# Designing a minibinder for a Mytilus farnesoic acid O-methyl transferase domain-containing protein

Target, which may be one domain of the full protein: MTSLSCICIMLFKILLRINGLPLEFTITHPEDKLISTEGVSLSHVNFLQFDAKGYKDVTMSFHDAQFHIIIGGWGNTKSTLYIGELVYPPDDEYNGSLLSSSEYKQFWMSWNSFQVYVGLGNVRGNGVILYGEPQCPIKVIDATFGSNFGETLDYRVNQAG

Starting binder: MEPKYLMKLYEDDDGNEYMILLNIDDDKLYVVDEETDEVVNVVDADRDYFYNLTDEDLKELVK

Modelled complex:
């Protein structure tokens, strides 16, 4: 009686765990967090929504060396995108104070083989602030969250799809 | 048009923030003050030197 129904429900829940978020964590430089260590895989997704709270210097590296972003760098005045290695000058930049030490700010990012977007808020495609076009097809498998200059940041990673 | 540089960010003991930039085409490493955009030091360096910089090396570079 219903053991097959229980198995189907468990298998359905296991399949839904492929998106196994949300996560919350705090980083103090020079600590960083490779997101796969929390059981999140980026190998088959192309979208990420996260929130950050802190004074400055959200950093994210997308592996292996696919692209990097800094949000709220330069004293929380400028955000930058780097396609490939972390190479100055950035491929794109946005002037503005995007972080707050008193409240979470929302960001999203999306990518495909030849495009990278970073935007404000929690709706994919809205409020794009950074854009890049890789010369070679990119393939994201993982991401490292961090900071710079001894900064402490609180992160909430909400969606990956 | 413009040269490209491998980049590291560094904060000294006084809280001054720097970009450490390696031009791999001429093997020159530039130390740039983030606030003023001024080059404060230039040394010969290659990728191996750049990737193996220690905190002590960085302290010497920004003096």
């Amino acid at each position: 009686m219903t053991s097959l129904s229980c198995i189907c429900i468990m298998l359905f829940k296991i399949l839904l765990r492929i998106n196994g978020l949300p996560l919350e964590f705090t980083i103090t430089h020079p600590e960083d967090k490779l997101i796969s260590t929390e059981g999140v895989s980026l190998s088959h997704v192309n979208f990420l929504q996260f929130d950050a709270k802190g004074y400055k210097d959200v950093t994210m590296s997308f592996h292996d060396a696919q692209f990097h972003i800094i949000i709220g760098g330069w004293g929380n005045t400028k955000s930058t995108l780097y396609i490939g290695e972390l190479v100055y000058p950035p491929d794109d930049e946005y002037n503005g104070s995007l972080l707050s030490s008193s409240e979470y700010k929302q960001f999203w990012m999306s990518w495909n083989s030849f495009q990278v977007y970073v935007g404000l808020g929690n709706v994919r495609g809205n409020g794009v602030i950074l854009y890049g076009e890789p010369q070679c097809p990119i393939k994201v498998i993982d991401a490292t969250f961090g900071s710079n200059f001894g900064e402490t940041l609180d992160y909430r990673v909400n969606q990956a799809g | 048009m413009e040269p490209k540089y491998l980049m590291k960010l560094y904060e000294d003991d006084d809280g001054n923030e720097y970009m450490i930039l390696l031009n791999i085409d001429d093997d020159k490493l530039y130390v740039v003050d983030e606030e003023t955009d001024e080059v404060v030091n230039v040394v010969d360096a290659d990728r191996d030197y750049f990737y193996n910089l220690t905190d002590e090396d960085l302290k010497e570079l920004v003096k």

Every structure and outcome here is a computational prediction, and none comes from an experiment.

## 1. What do L6V, M7S and E34L do to the starting binder?

Together they are expected to hurt, and the parent (the best design so far) stays. In the parent's first strand, L6 only grazes the target, while M7 lies against target Y82, L86 and Y88 and forms a backbone hydrogen bond with L86. The binder's loop residue E34 touches target W74. The variant cannot be placed reliably. Serine may be too small and polar to replace M7, but the substitutions are not tested separately.

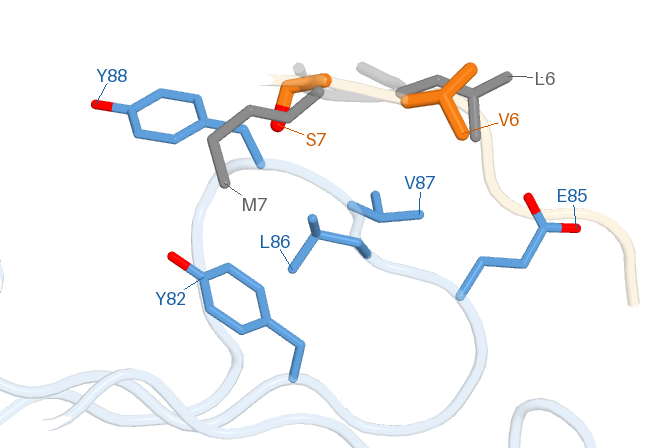
M7S and L6V near target Y82, L86 and Y88, with the variant overlaid on the parent's pose, old side chains in gray, new ones in orange and target residues in blue. Here and below, any dashes link polar atoms that lie close in one sampled model; the description keeps to bonds found in a majority of the models.

## 2. How does L9F in the first strand fare?

Predicted binding is improved, and this variant becomes the parent. Leucine reaches only target F149, whereas phenylalanine also meets I70, W74 and N148. The larger ring probably fills this mostly nonpolar patch better. The gain comes even though binder M19 loses contact with target Y88 and binder E17 now sits near the like-charged target E151.

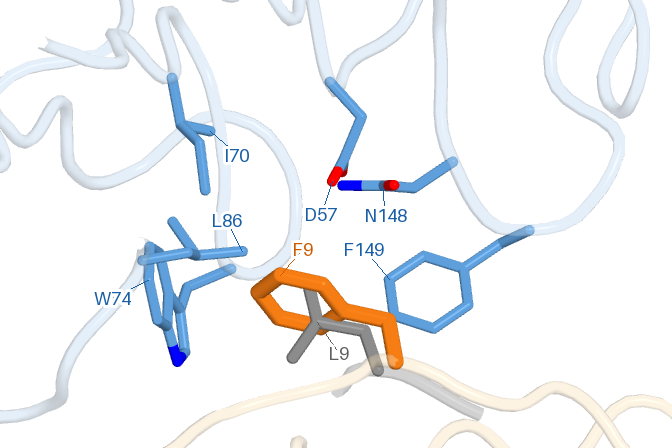
L9F among target I70, W74, N148 and F149.

## 3. What follows from F9Y, E17D and Y51L?

Predicted binding is sharply reduced, so the parent is kept. F9Y adds a hydroxyl to the ring beside target I70 and F149. E17D shortens the second-strand side chain that forms a salt bridge with target K56, and Y51L removes a helix residue's hydrogen bond to target E85. With no dependable pose, it is unclear which matters most.

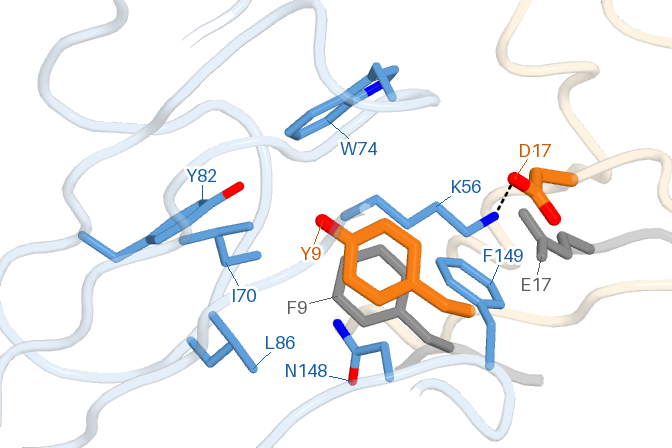
F9Y and E17D with target K56, I70, W74 and F149.

## 4. What happens with the loop substitution D37Y?

It is expected to help and is carried forward. Aspartate has no lasting contact with the target. Tyrosine rests against target W74 and hydrogen-bonds to W74 and K78. A ring with a polar tip seems well suited to a site where an aromatic surface adjoins hydrogen-bonding groups.

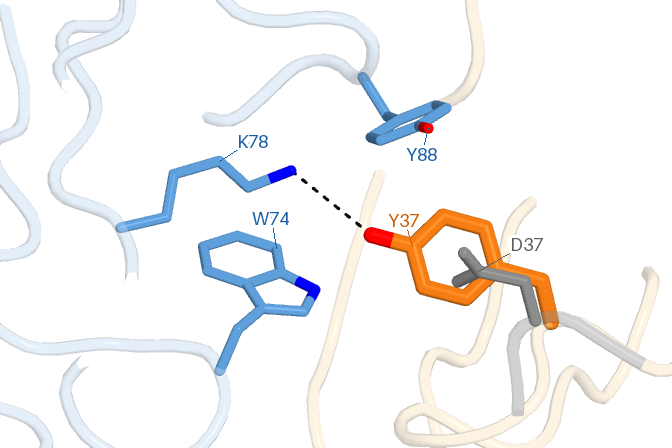
D37Y beside target W74 and K78.

## 5. How do E11I, N23G and E34I affect the binder?

The combination improves predicted binding, and all three enter the parent. Isoleucine keeps the contacts of the glutamates it replaces: target F149 from position 11, and W74 and F149 from position 34. Nonpolar side chains plausibly suit these rings better, and E34I also removes a negative charge near target D57. Position 23 makes no stable contact before or after.

Elsewhere, binder M19 regains target Y88, I24 meets V87, and F9 loses W74. No single substitution can be given the credit.

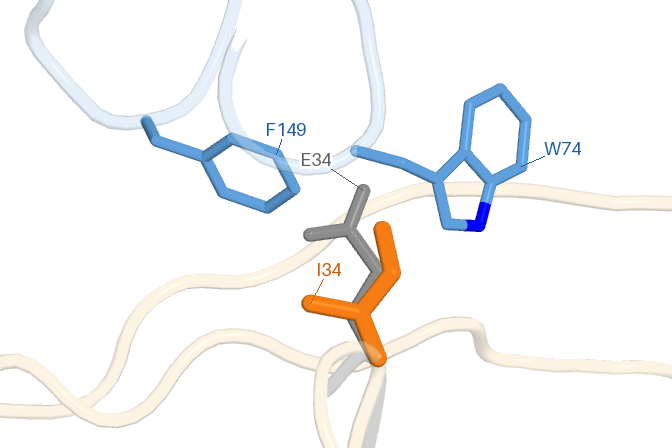
E34I with target W74 and F149.

## 6. What is the effect of F9K?

It is expected to hurt badly and is dropped. The parent's F9 sits against target I70, N148 and F149, but the lysine variant has no reliable placement. A flexible, charged side chain is probably a poor match for a patch that accepts leucine and prefers phenylalanine.

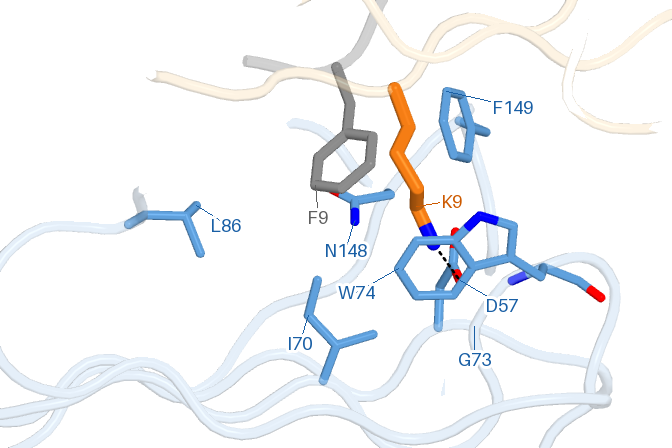
F9K near target I70, N148 and F149.

## 7. Where do K4F, Y5W and M19Y lead?

Predicted binding falls steeply, and the parent stands. In the parent, K4 touches target V87, Y5 and M19 lie against target Y88, and Y5 also pairs with the Y88 backbone. Each replacement brings a bulkier side chain to this area. Crowding is possible, but the variant's position is too uncertain to show it.

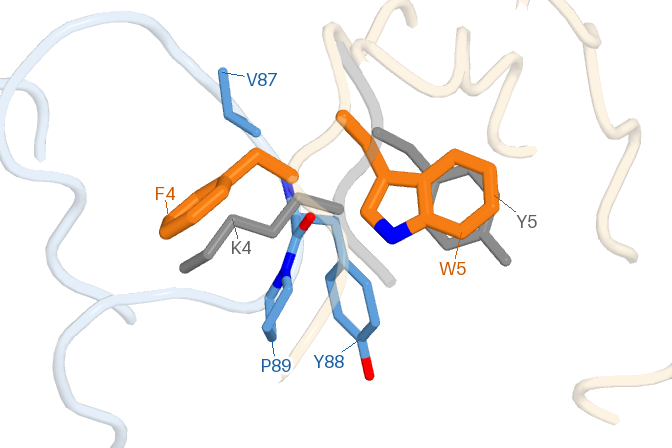
Y5W and K4F by target V87, Y88 and P89.

## 8. What comes of K4Y, Y5P and Y37W?

This set is expected to hurt greatly, so it is not kept. K4Y puts a ring where the binder meets target V87. Proline at position 5 has no backbone NH and fits strands poorly, which could disturb the pairing with target Y88. Y37W gives up the hydroxyl near target W74 and K78. No trustworthy pose emerges to separate these possibilities.

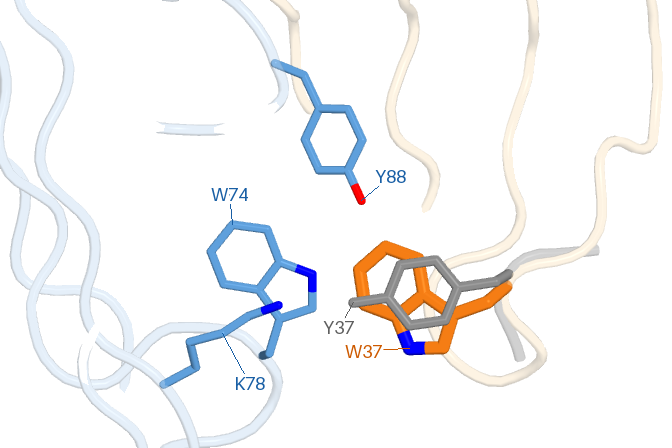
Y37W near target W74 and K78, with the variant overlaid on the parent's pose.

## 9. What does Y51D in the helix do?

Predicted binding is essentially unchanged, and the parent retains Y51. Tyrosine hydrogen-bonds to target E85, while aspartate makes no persistent contact. That bond appears to contribute little, so a visible contact need not be an important one.

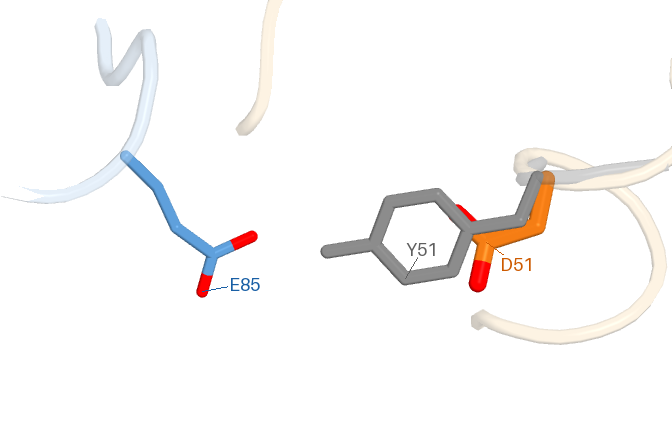
Y51D and target E85.

## 10. How does the binder respond to P3N, I24A and Y37L?

Predicted binding is reduced, and these loop substitutions are left behind. Position 3 only brushes target Y88 and P89 with either residue. Alanine at 24 loses isoleucine's contact with target V87. Leucine at 37 merely grazes target W74 and lacks tyrosine's hydrogen bonds to W74 and K78. Binder M19 picks up W74, apparently without making up the difference. The result fits the earlier gain from Y37, though I24A may contribute too.

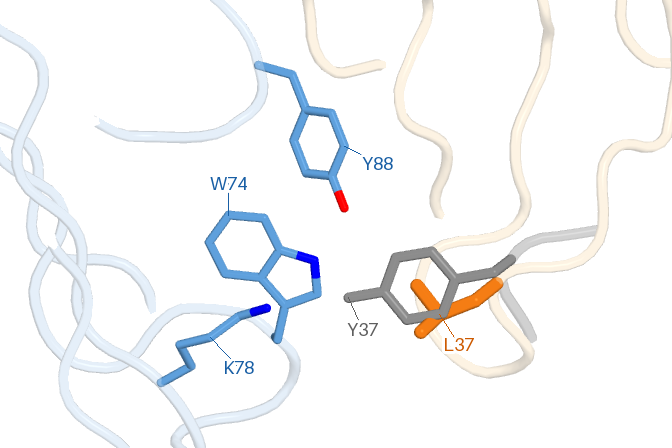
Y37L beside target W74 and K78.

## 11. What happens with E17I in the second strand?

A large drop in binding is predicted, so the parent is unchanged. Isoleucine still touches target F149 but cannot form glutamate's salt bridge with K56. Binder F9 also trades target N148 for W74, and I34 loses F149. The salt bridge appears to be worth more than relief from the nearby negative charge of target E151.

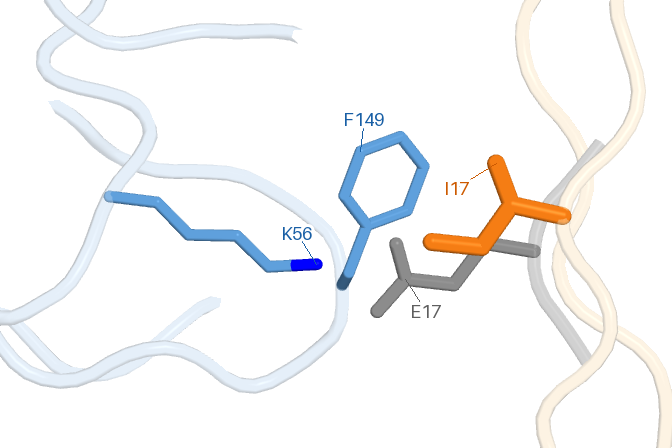
E17I with target K56 and F149.

## 12. And what about E17V?

Valine is also expected to hurt severely, and E17 stays. It is short and uncharged, with no way to pair with target K56. The variant cannot be positioned with confidence, so the lost salt bridge is a likely explanation rather than a visible one.

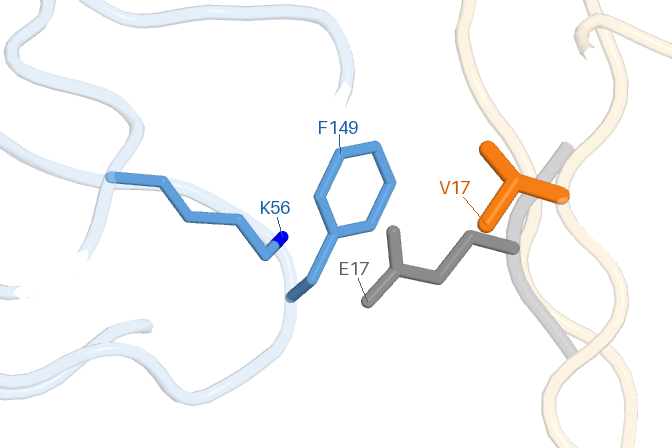
E17V near target K56 and F149.

## 13. How does Y5H in the first strand turn out?

Predicted binding is much reduced, and the variant is set aside. Histidine preserves the backbone hydrogen bond with target Y88 but loses tyrosine's packing against that residue. Binder I24 also loses target V87. Backbone pairing alone seems insufficient here, and the smaller, more polar ring probably covers Y88 less well.

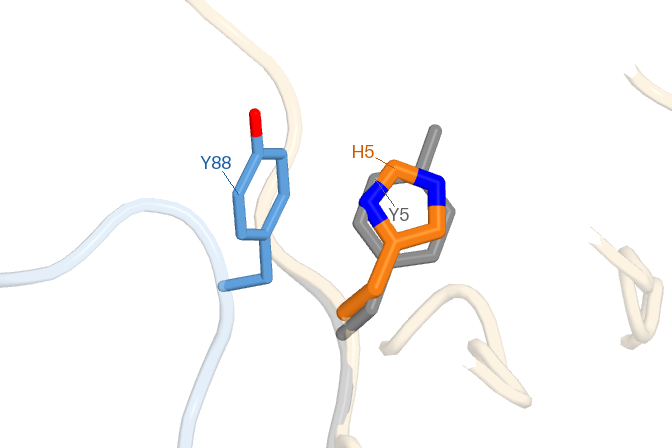
Y5H beside target Y88.

## 14. What do L6V, I34L and R47Y do together?

They are expected to hurt considerably, and the parent remains. Valine at 6, like leucine, only skims target E85, L86 and V87. Leucine at 34 keeps target F149 but loses W74. In the helix, R47Y removes the salt bridge with target E85 and adds no stable contact. Binder Y37 also loses its hydrogen bonds to target W74 and K78. With losses at separate sites, the cost cannot be assigned to one substitution.

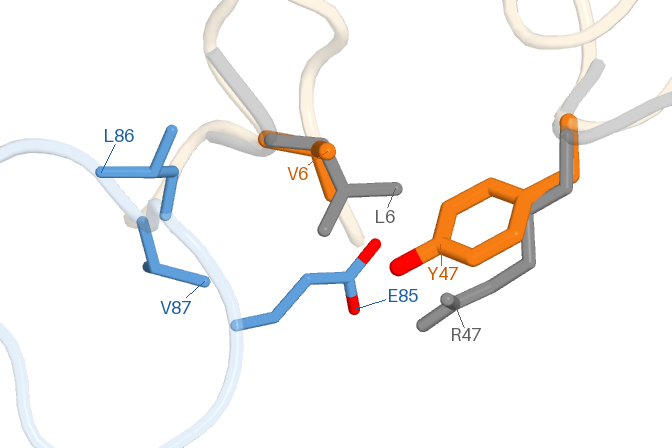
L6V and R47Y near target E85, L86 and V87.

## 15. What is the result of E17T?

Threonine greatly reduces predicted binding and is not adopted. It keeps contact with target F149, but the K56 salt bridge disappears, as does binder I24's contact with target V87. A short, neutral polar group appears to be no substitute for glutamate's charge and reach.

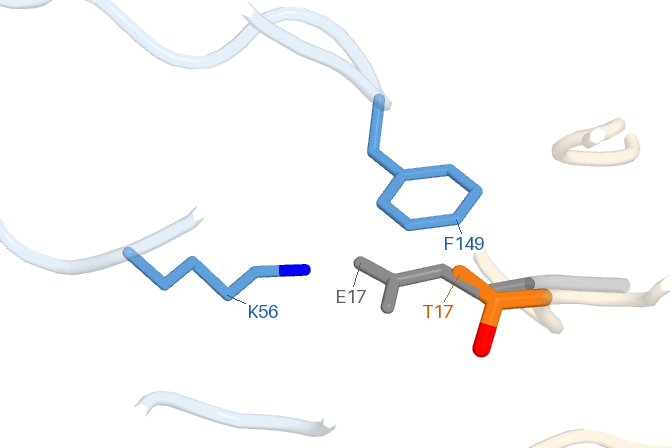
E17T with target K56 and F149.

## 16. How do E17Q, I24N and I34W fare?

Predicted binding is far weaker, so the parent is retained. Glutamine has glutamate's length without the charge that pairs with target K56. I24N makes the residue beside target V87 polar, and I34W adds bulk next to target W74 and F149. No reliable pose results. The outcome agrees with the other position 17 variants but does not isolate the role of charge.

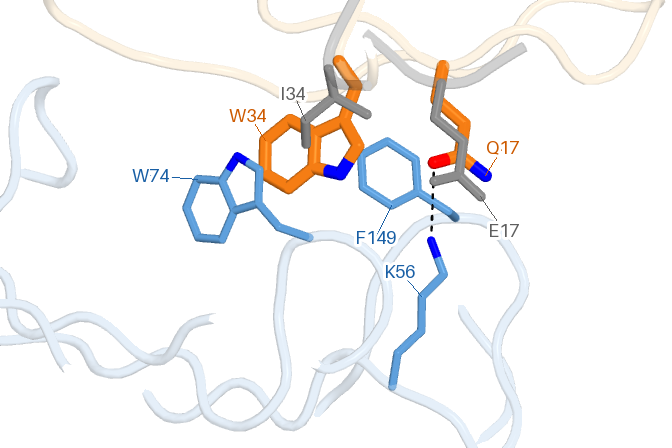
E17Q and I34W near target K56, W74 and F149.

## 17. What does M19I in the second strand change?

It is expected to hurt, and M19 is kept. Methionine touches target Y88, whereas isoleucine touches W74 instead. Binder L21 also loses Y88, and Y37 loses its hydrogen bonds to target W74 and K78. Since M19 lost Y88 in the improved L9F variant too, these wider changes may matter more. Isoleucine's branched shape may unsettle its neighbors.

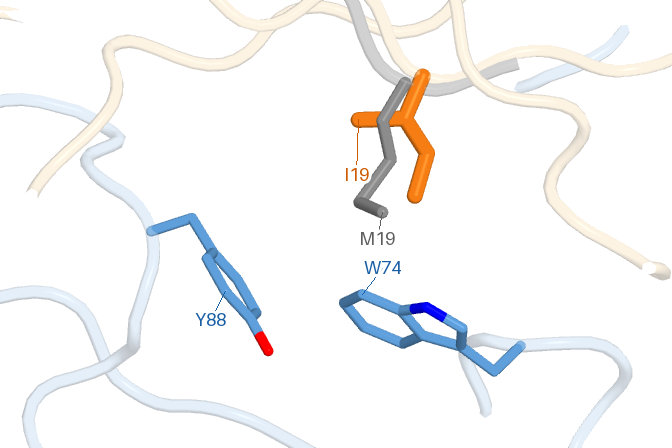
M19I with target W74 and Y88.

## The best design and what the target wants

The best design is variant 5, which carries L9F, E11I, N23G, E34I and D37Y. Its interface is modelled with confidence, and its predicted binding is far better than the starting binder's.

Final binder: MEPKYLMKFYIDDDGNEYMILLGIDDDKLYVVDIETYEVVNVVDADRDYFYNLTDEDLKELVK

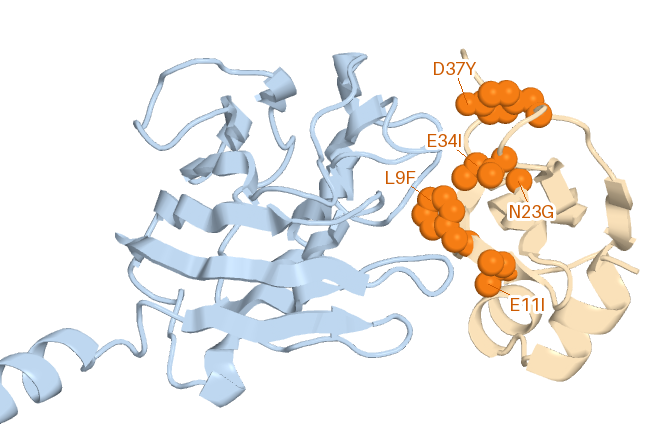
The final complex, with the target in pale blue, the binder in pale orange and the side chains that differ from the start as orange spheres.

The predictions favor nonpolar coverage of target I70, W74 and F149, with phenylalanine at binder position 9. Isoleucines at 11 and 34 fit this pattern, though they are favored only as part of a combination. At 37, tyrosine is preferred, offering a ring for W74 and hydrogen bonds to W74 and K78. At 17, the predictions strongly favor glutamate, probably for its salt bridge with target K56.

Along target L86 to Y88, the modelled interface rests on backbone pairing from binder Y5 and M7, with side-chain packing from those residues and from K4, M19, L21 and I24. Tyrosine at 5 and methionine at 19 each outperform the replacement tested alone. At target E85, the hydrogen bond from binder Y51 looks dispensable, while the salt bridge from R47 may matter but is never tested by itself.

The changes that the predictions most clearly disfavor are lysine at 9, histidine at 5, isoleucine at 19, and trading the glutamate at 17 for an uncharged, branched side chain.